User: The target is a fungal protein from Agaricomycetes with a 4'-phosphopantetheinyl transferase domain, and the binder is an antibody Fv.

Target sequence: MGVLGIGIDLLHIPRFRAVLARRGPTKMVQRILTAKERDEYLTLREDAHRLRFLGVRWAVKEAAYKALYPSFRLTWKDLSFTREGASPKPILNLESPTPGNPHLKMHASVSHDGEYIIAQVLAEHLP

Starting Fv: VH: QVQLQQSGAELMNPGASVKISCKSTGYTFRNIIIEWVKQRPGHGLEWMGEIDLYFGLTNHNEKFKGKAIFTADASSNTAYMELSSLTSEDSAVYYCARALNPKQLAFAYWGQGTLVTVSA VL: DVLMTQTPLSLPVSLGDQASISCRSSQTVVPGDLSNSFEWYLQKPGQSPKLLIYKISNRASGVPDRVSGSGSGTDFTLKISRVEAEDLGVYYCFQFHKGRLTFGGGTKLEIK

Where is the site?

Reply: It centers on the target's helical Glu62, Tyr65 and Lys66 and the following loop, Tyr69 to Thr75, with Asp78 nearby. Binder residues are marked VH or VL and numbered sequentially along each chain. Every structure and binding outcome here is computed, not measured.

User: What does VL Leu34 to Arg do, in CDR-L1?

Reply: It is predicted to bind better and becomes the working design. Leucine rests against the target's Asp78, whereas arginine forms a salt bridge with it and touches Leu74. That pairing may help, but VH Phe29 also gains contacts with Arg23, Met28 and Trp58, so the cause is uncertain.

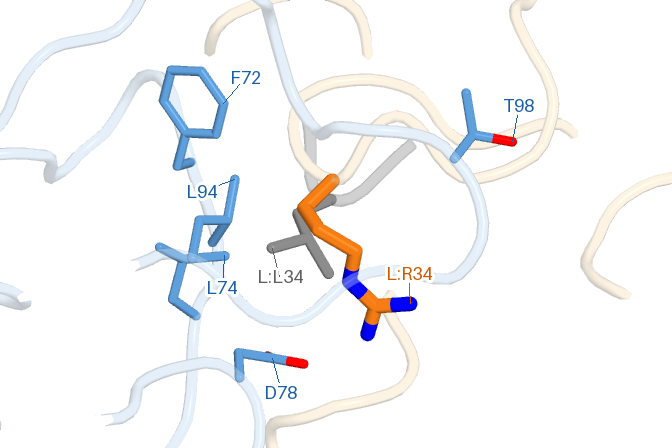
VL Leu34 to Arg near Leu74 and Asp78, with the old side chain gray, the new one orange and target residues blue. The close-ups each come from a single predicted structure, whose polar contacts are dashed; only those that persist from model to model count as bonds in the text.

User: And VH Pro102 to Ser, in CDR-H3?

Reply: Predicted binding is about the same, so proline stays. It packs against the target's Thr75, which serine only grazes, suggesting this contact contributes little.

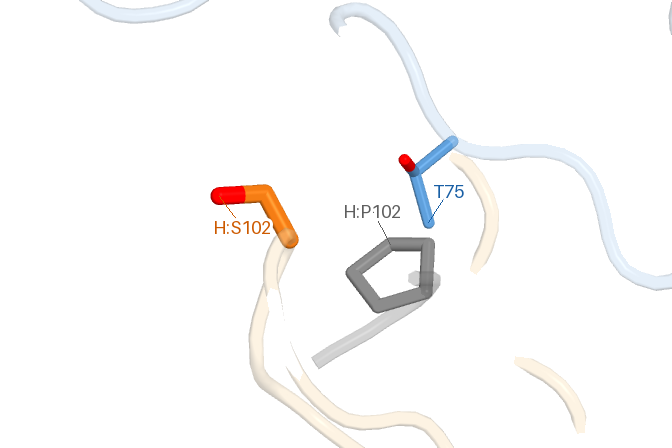
VH Pro102 to Ser beside Thr75, with the old binder laid onto the new pose.

User: What about VH Asp52 to Tyr, in CDR-H2, with VH Leu105 to Pro, in CDR-H3?

Reply: This variant is predicted to bind far worse and is dropped. Asp52 hydrogen-bonds to the target's Tyr65, and Leu105 lies against Arg73, but the variant has no reliable pose to compare. Tyrosine may crowd the interface, or proline may distort the loop.

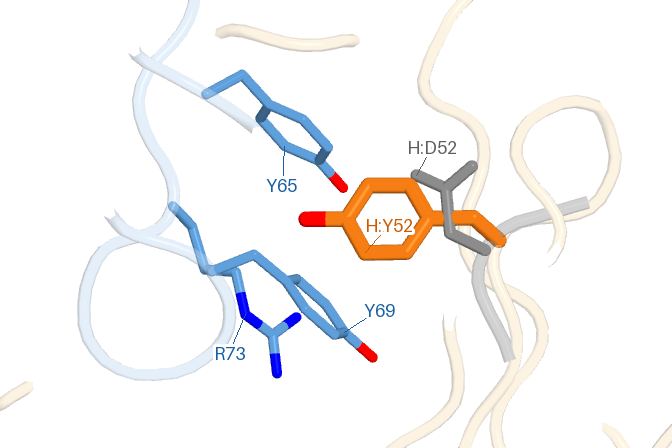
VH Asp52 to Tyr near Tyr65, Tyr69 and Arg73, with the variant laid onto the earlier design's pose.

User: How does VH Arg30 to Gly, in CDR-H1, fare with VL Asn36 to Ser, in CDR-L1?

Reply: The pair is predicted to bind better, and both join the working design. Glycine gives up arginine's contact with the target's Trp58 and salt bridge to Glu62. VH Lys103 now pairs with Glu62 and meets Tyr65, while VL position 36 has no lasting target contact either way. The loops may settle more favorably, but neither mutation alone can be credited.

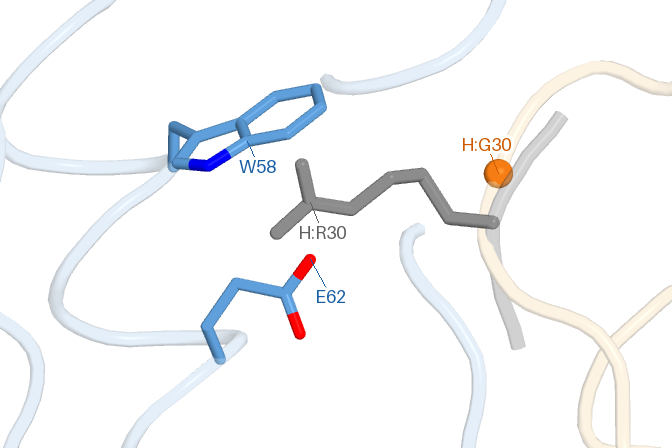
VH Arg30 to Gly near Trp58 and Glu62.

User: What if VH Phe55 to Lys, in CDR-H2, comes with VH Pro102 to Ser and VH Leu105 to Gln?

Reply: Together they are predicted to bind better, and all three are carried forward. Like phenylalanine, lysine lies along the target's Tyr65 and Lys66, but it also forms a salt bridge to Glu62, taking over from VH Lys103. Ser102 brushes Thr75. Gln105 loses leucine's contact with Arg73, which VH Asn101 now meets. Lysine's long, charged side chain plausibly suits this patch, though its contribution isn't isolated.

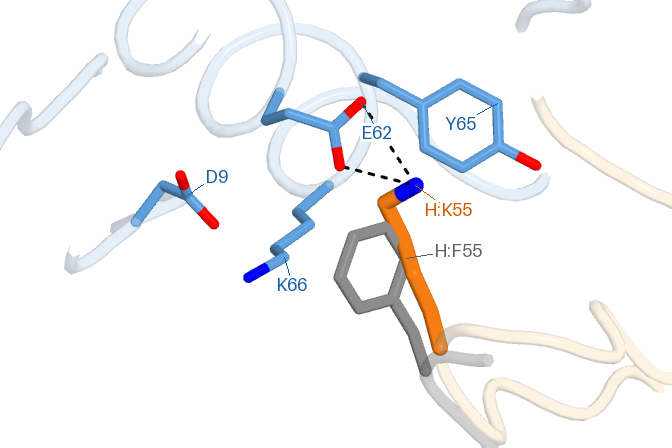
VH Phe55 to Lys with Glu62, Tyr65 and Lys66.

User: Does VH Phe29 to Asp, in CDR-H1, matter?

Reply: The prediction hardly moves, and phenylalanine stays. Its ring nestles against the target's Met28, Arg31 and Trp76, while aspartate only skims the latter two. That packing appears dispensable.

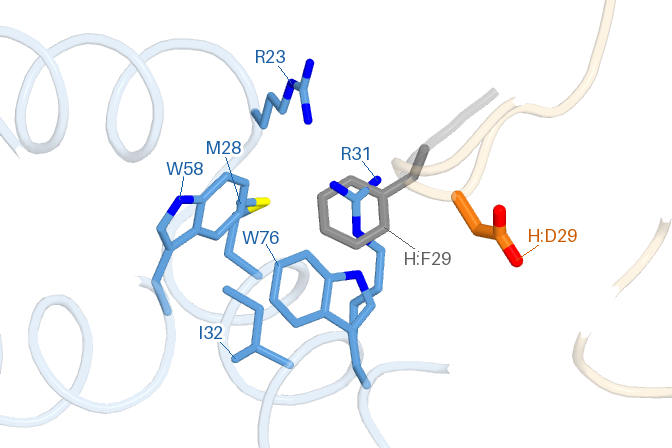
VH Phe29 to Asp near Met28, Arg31 and Trp76.

User: And VL Lys98 to Leu, in CDR-L3?

Reply: It is predicted to bind about equally and isn't kept. Lysine grazes the target's Pro70 and Ser71. Leucine sits more firmly on Ser71, but a small polar residue probably offers it little hydrophobic surface.

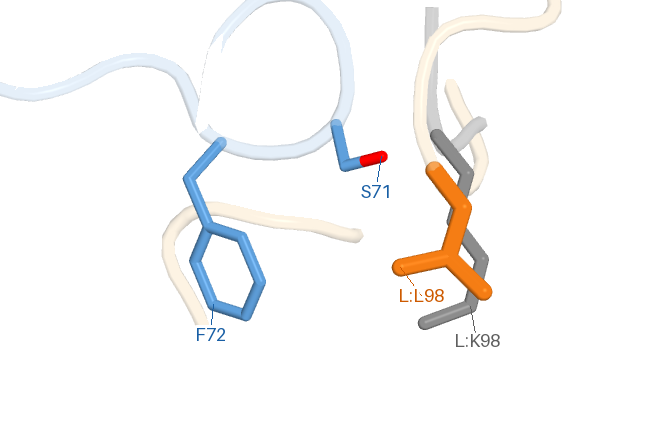
VL Lys98 to Leu beside Ser71 and Phe72.

User: What about VH Asn31 to Val, VH Asp52 to Phe and VH Ser102 to Leu, across the heavy-chain loops?

Reply: The combination is predicted to bind far worse and is discarded. Positions 31 and 52 still touch the target's Tyr65, and 102 still brushes Thr75, but Asp52's hydrogen bond is gone. VH Lys55 leaves Tyr65, pairs with Asp9 and comes close to the like-charged Lys66. Both variants with an aromatic at 52 fare badly, which casts suspicion there without proving it.

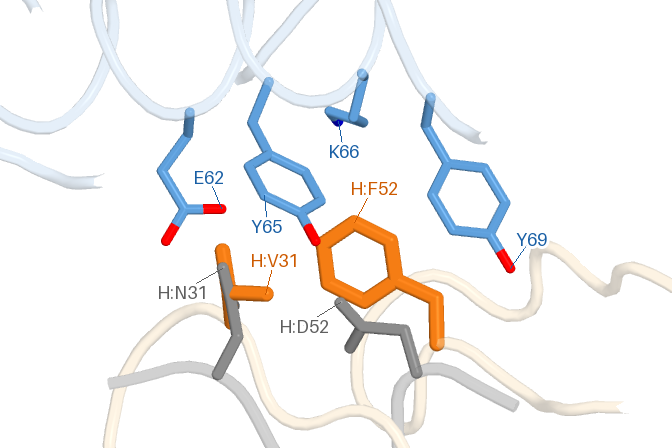
VH Asp52 to Phe and VH Asn31 to Val near Glu62, Tyr65, Lys66 and Tyr69.

User: What does VH Ser102 to Thr do?

Reply: Predicted binding holds level, so serine remains. Threonine's extra methyl group makes fuller contact with the target's Thr75, and VH Tyr27 reaches Arg31, without evident benefit.

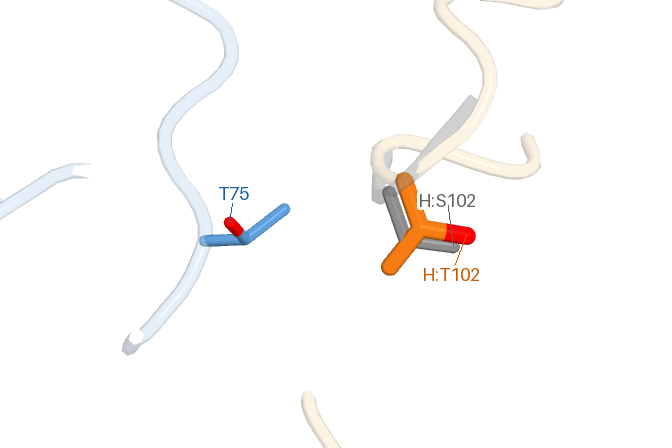
VH Ser102 to Thr beside Thr75.

User: And VL Val30 to Ile, in CDR-L1?

Reply: No real change is predicted, and valine stays. It just reaches the target's Gly100, while the longer isoleucine rests on Pro99 and Gly100. This loop may be too peripheral to matter much.

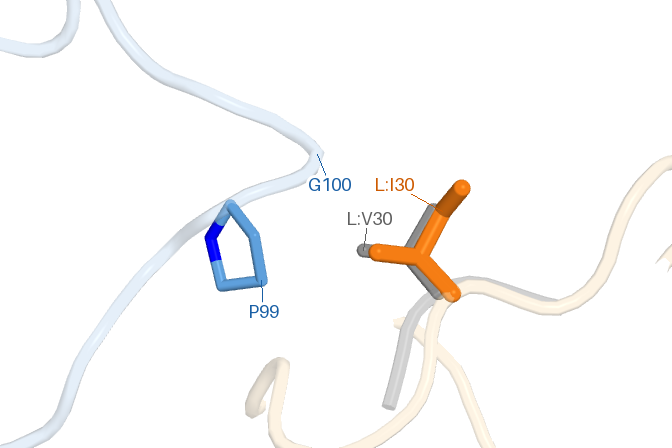
VL Val30 to Ile beside Pro99 and Gly100.

User: How about VH Asn59 to Asp, in CDR-H2, with VL Lys98 to Arg?

Reply: This pair is predicted to bind far worse and is set aside. Asn59 sits against the target's Tyr69 and Pro70, and Lys98 grazes Pro70 and Ser71. The pose shifts, and neither replacement keeps a stable contact. Since position 98 tolerates leucine, a charge at 59 beside those rings is the likelier problem, though arginine could contribute.

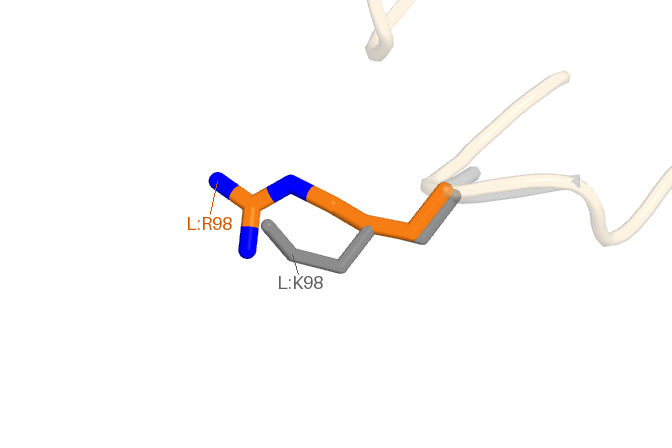
VL Lys98 to Arg, with the old binder laid onto the new pose and no target residue close enough to draw.

User: What happens with VL Arg34 back to Leu?

Reply: It is predicted to bind about as well, and arginine stays. Leucine loses the salt bridge but still touches the target's Asp78 and keeps the backbone hydrogen bond with Arg73. Despite arginine's earlier gain, its charge seems unnecessary in the working design.

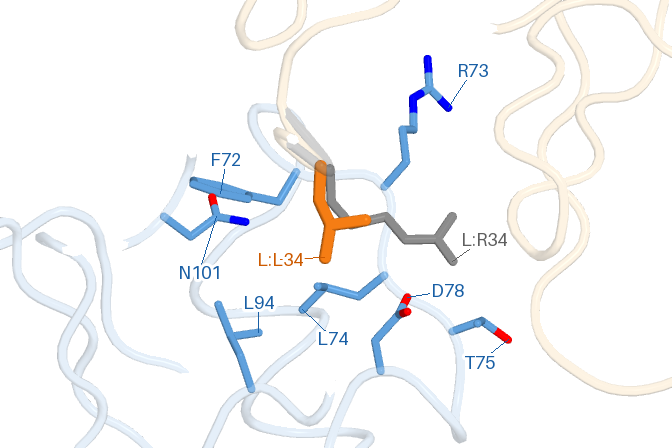
VL Arg34 to Leu near Arg73, Leu74 and Asp78.

User: And VH Phe29 to Tyr with VL Arg34 to Pro?

Reply: The prediction is essentially unchanged, and neither is adopted. Tyrosine keeps the target's Met28 and Arg31 but loses Trp76. Proline leaves Asp78 and lies against Phe72, Leu74 and Thr98, while VH Asn101 gains a hydrogen bond to Leu74's backbone. The backbone bond from position 34 to Arg73 survives again and may matter more than the side chain.

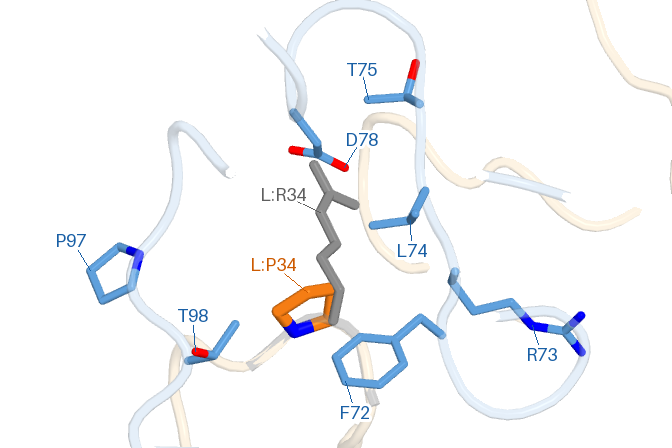
VL Arg34 to Pro among Phe72, Arg73, Leu74 and Thr98.

User: What about VH Asn31 to Met, in CDR-H1?

Reply: Predicted binding is similar, so asparagine remains. Both touch the target's Tyr65, and methionine extends to Lys61, Thr75 and Trp76. The contacts don't explain why this brings no gain.

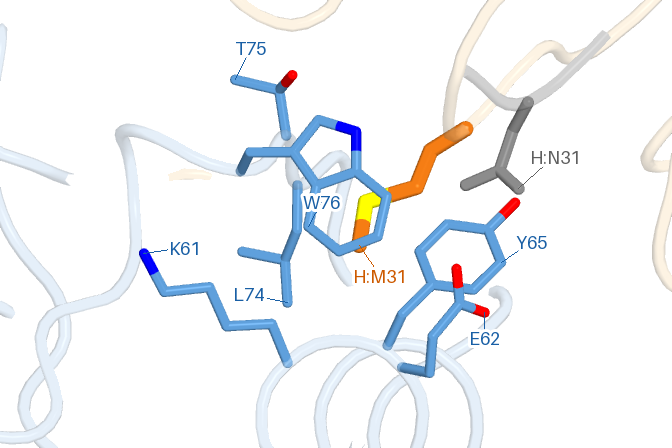
VH Asn31 to Met near Lys61, Tyr65, Thr75 and Trp76.

User: And VH Leu57 to Lys, in CDR-H2?

Reply: This mutation is predicted to bind far worse, and leucine stays. Lysine still touches the target's Tyr69 but loses the backbone hydrogen bond to it. VH Asp52's packing on Tyr65 and VH Asn59's on Tyr69 also disappear. A flexible positive side chain near the target's Lys66 may unsettle the whole loop.

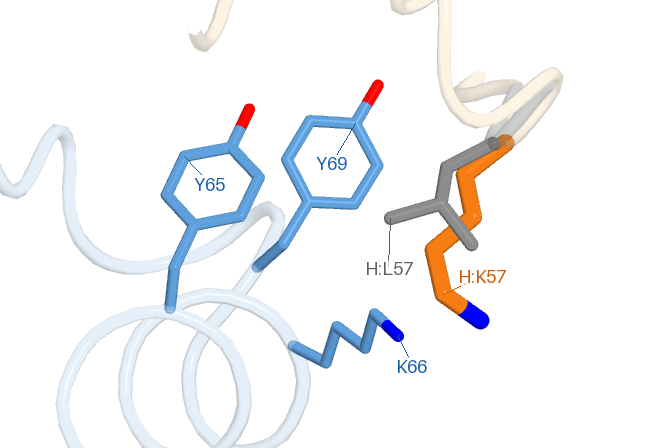
VH Leu57 to Lys near Tyr65, Lys66 and Tyr69.

User: Which design is best overall?

Reply: The working design, with VH Gly30, Lys55, Ser102 and Gln105 and VL Arg34 and Ser36. It is predicted to bind far better than the start, with a confidently modelled interface.

Final Fv: VH: QVQLQQSGAELMNPGASVKISCKSTGYTFGNIIIEWVKQRPGHGLEWMGEIDLYKGLTNHNEKFKGKAIFTADASSNTAYMELSSLTSEDSAVYYCARALNSKQQAFAYWGQGTLVTVSA VL: DVLMTQTPLSLPVSLGDQASISCRSSQTVVPGDRSSSFEWYLQKPGQSPKLLIYKISNRASGVPDRVSGSGSGTDFTLKISRVEAEDLGVYYCFQFHKGRLTFGGGTKLEIK

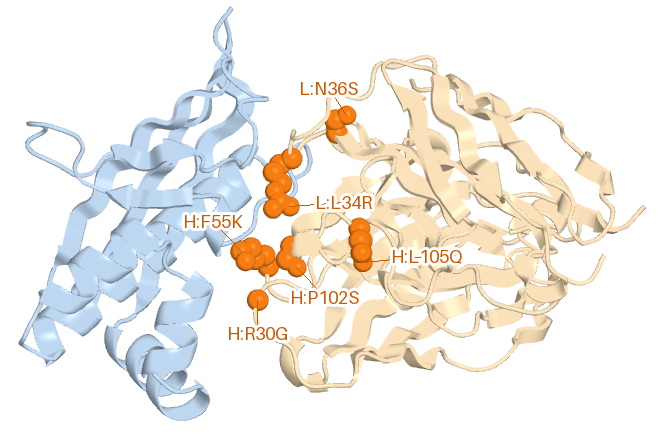
The final complex, with the target pale blue, the binder pale orange and side chains that differ from the start as orange spheres.

User: What does this target want from a binder?

Reply: The predictions favor CDR-H2 fitted closely around the target's Tyr65 and Tyr69: a small hydrogen-bonding aspartate at VH 52, hydrophobic leucine at VH 57 and neutral asparagine at VH 59. They also favor a positive side chain reaching Glu62, finally supplied by VH Lys55. The target's Arg73 is held by salt bridges from VH Glu35 and Glu50, packing from VL Phe96 and the backbone of VL 34, although the glutamates and Phe96 are never varied.

Extra packing from VH 31 and 102 or VL 30 and 98 brings no predicted gain, and VH 29 and VL 34 accept varied side chains. The clearest thing to avoid is lysine at VH 57. Aromatics at VH 52 and aspartate at VH 59 also look risky, though that evidence comes only from combined mutations.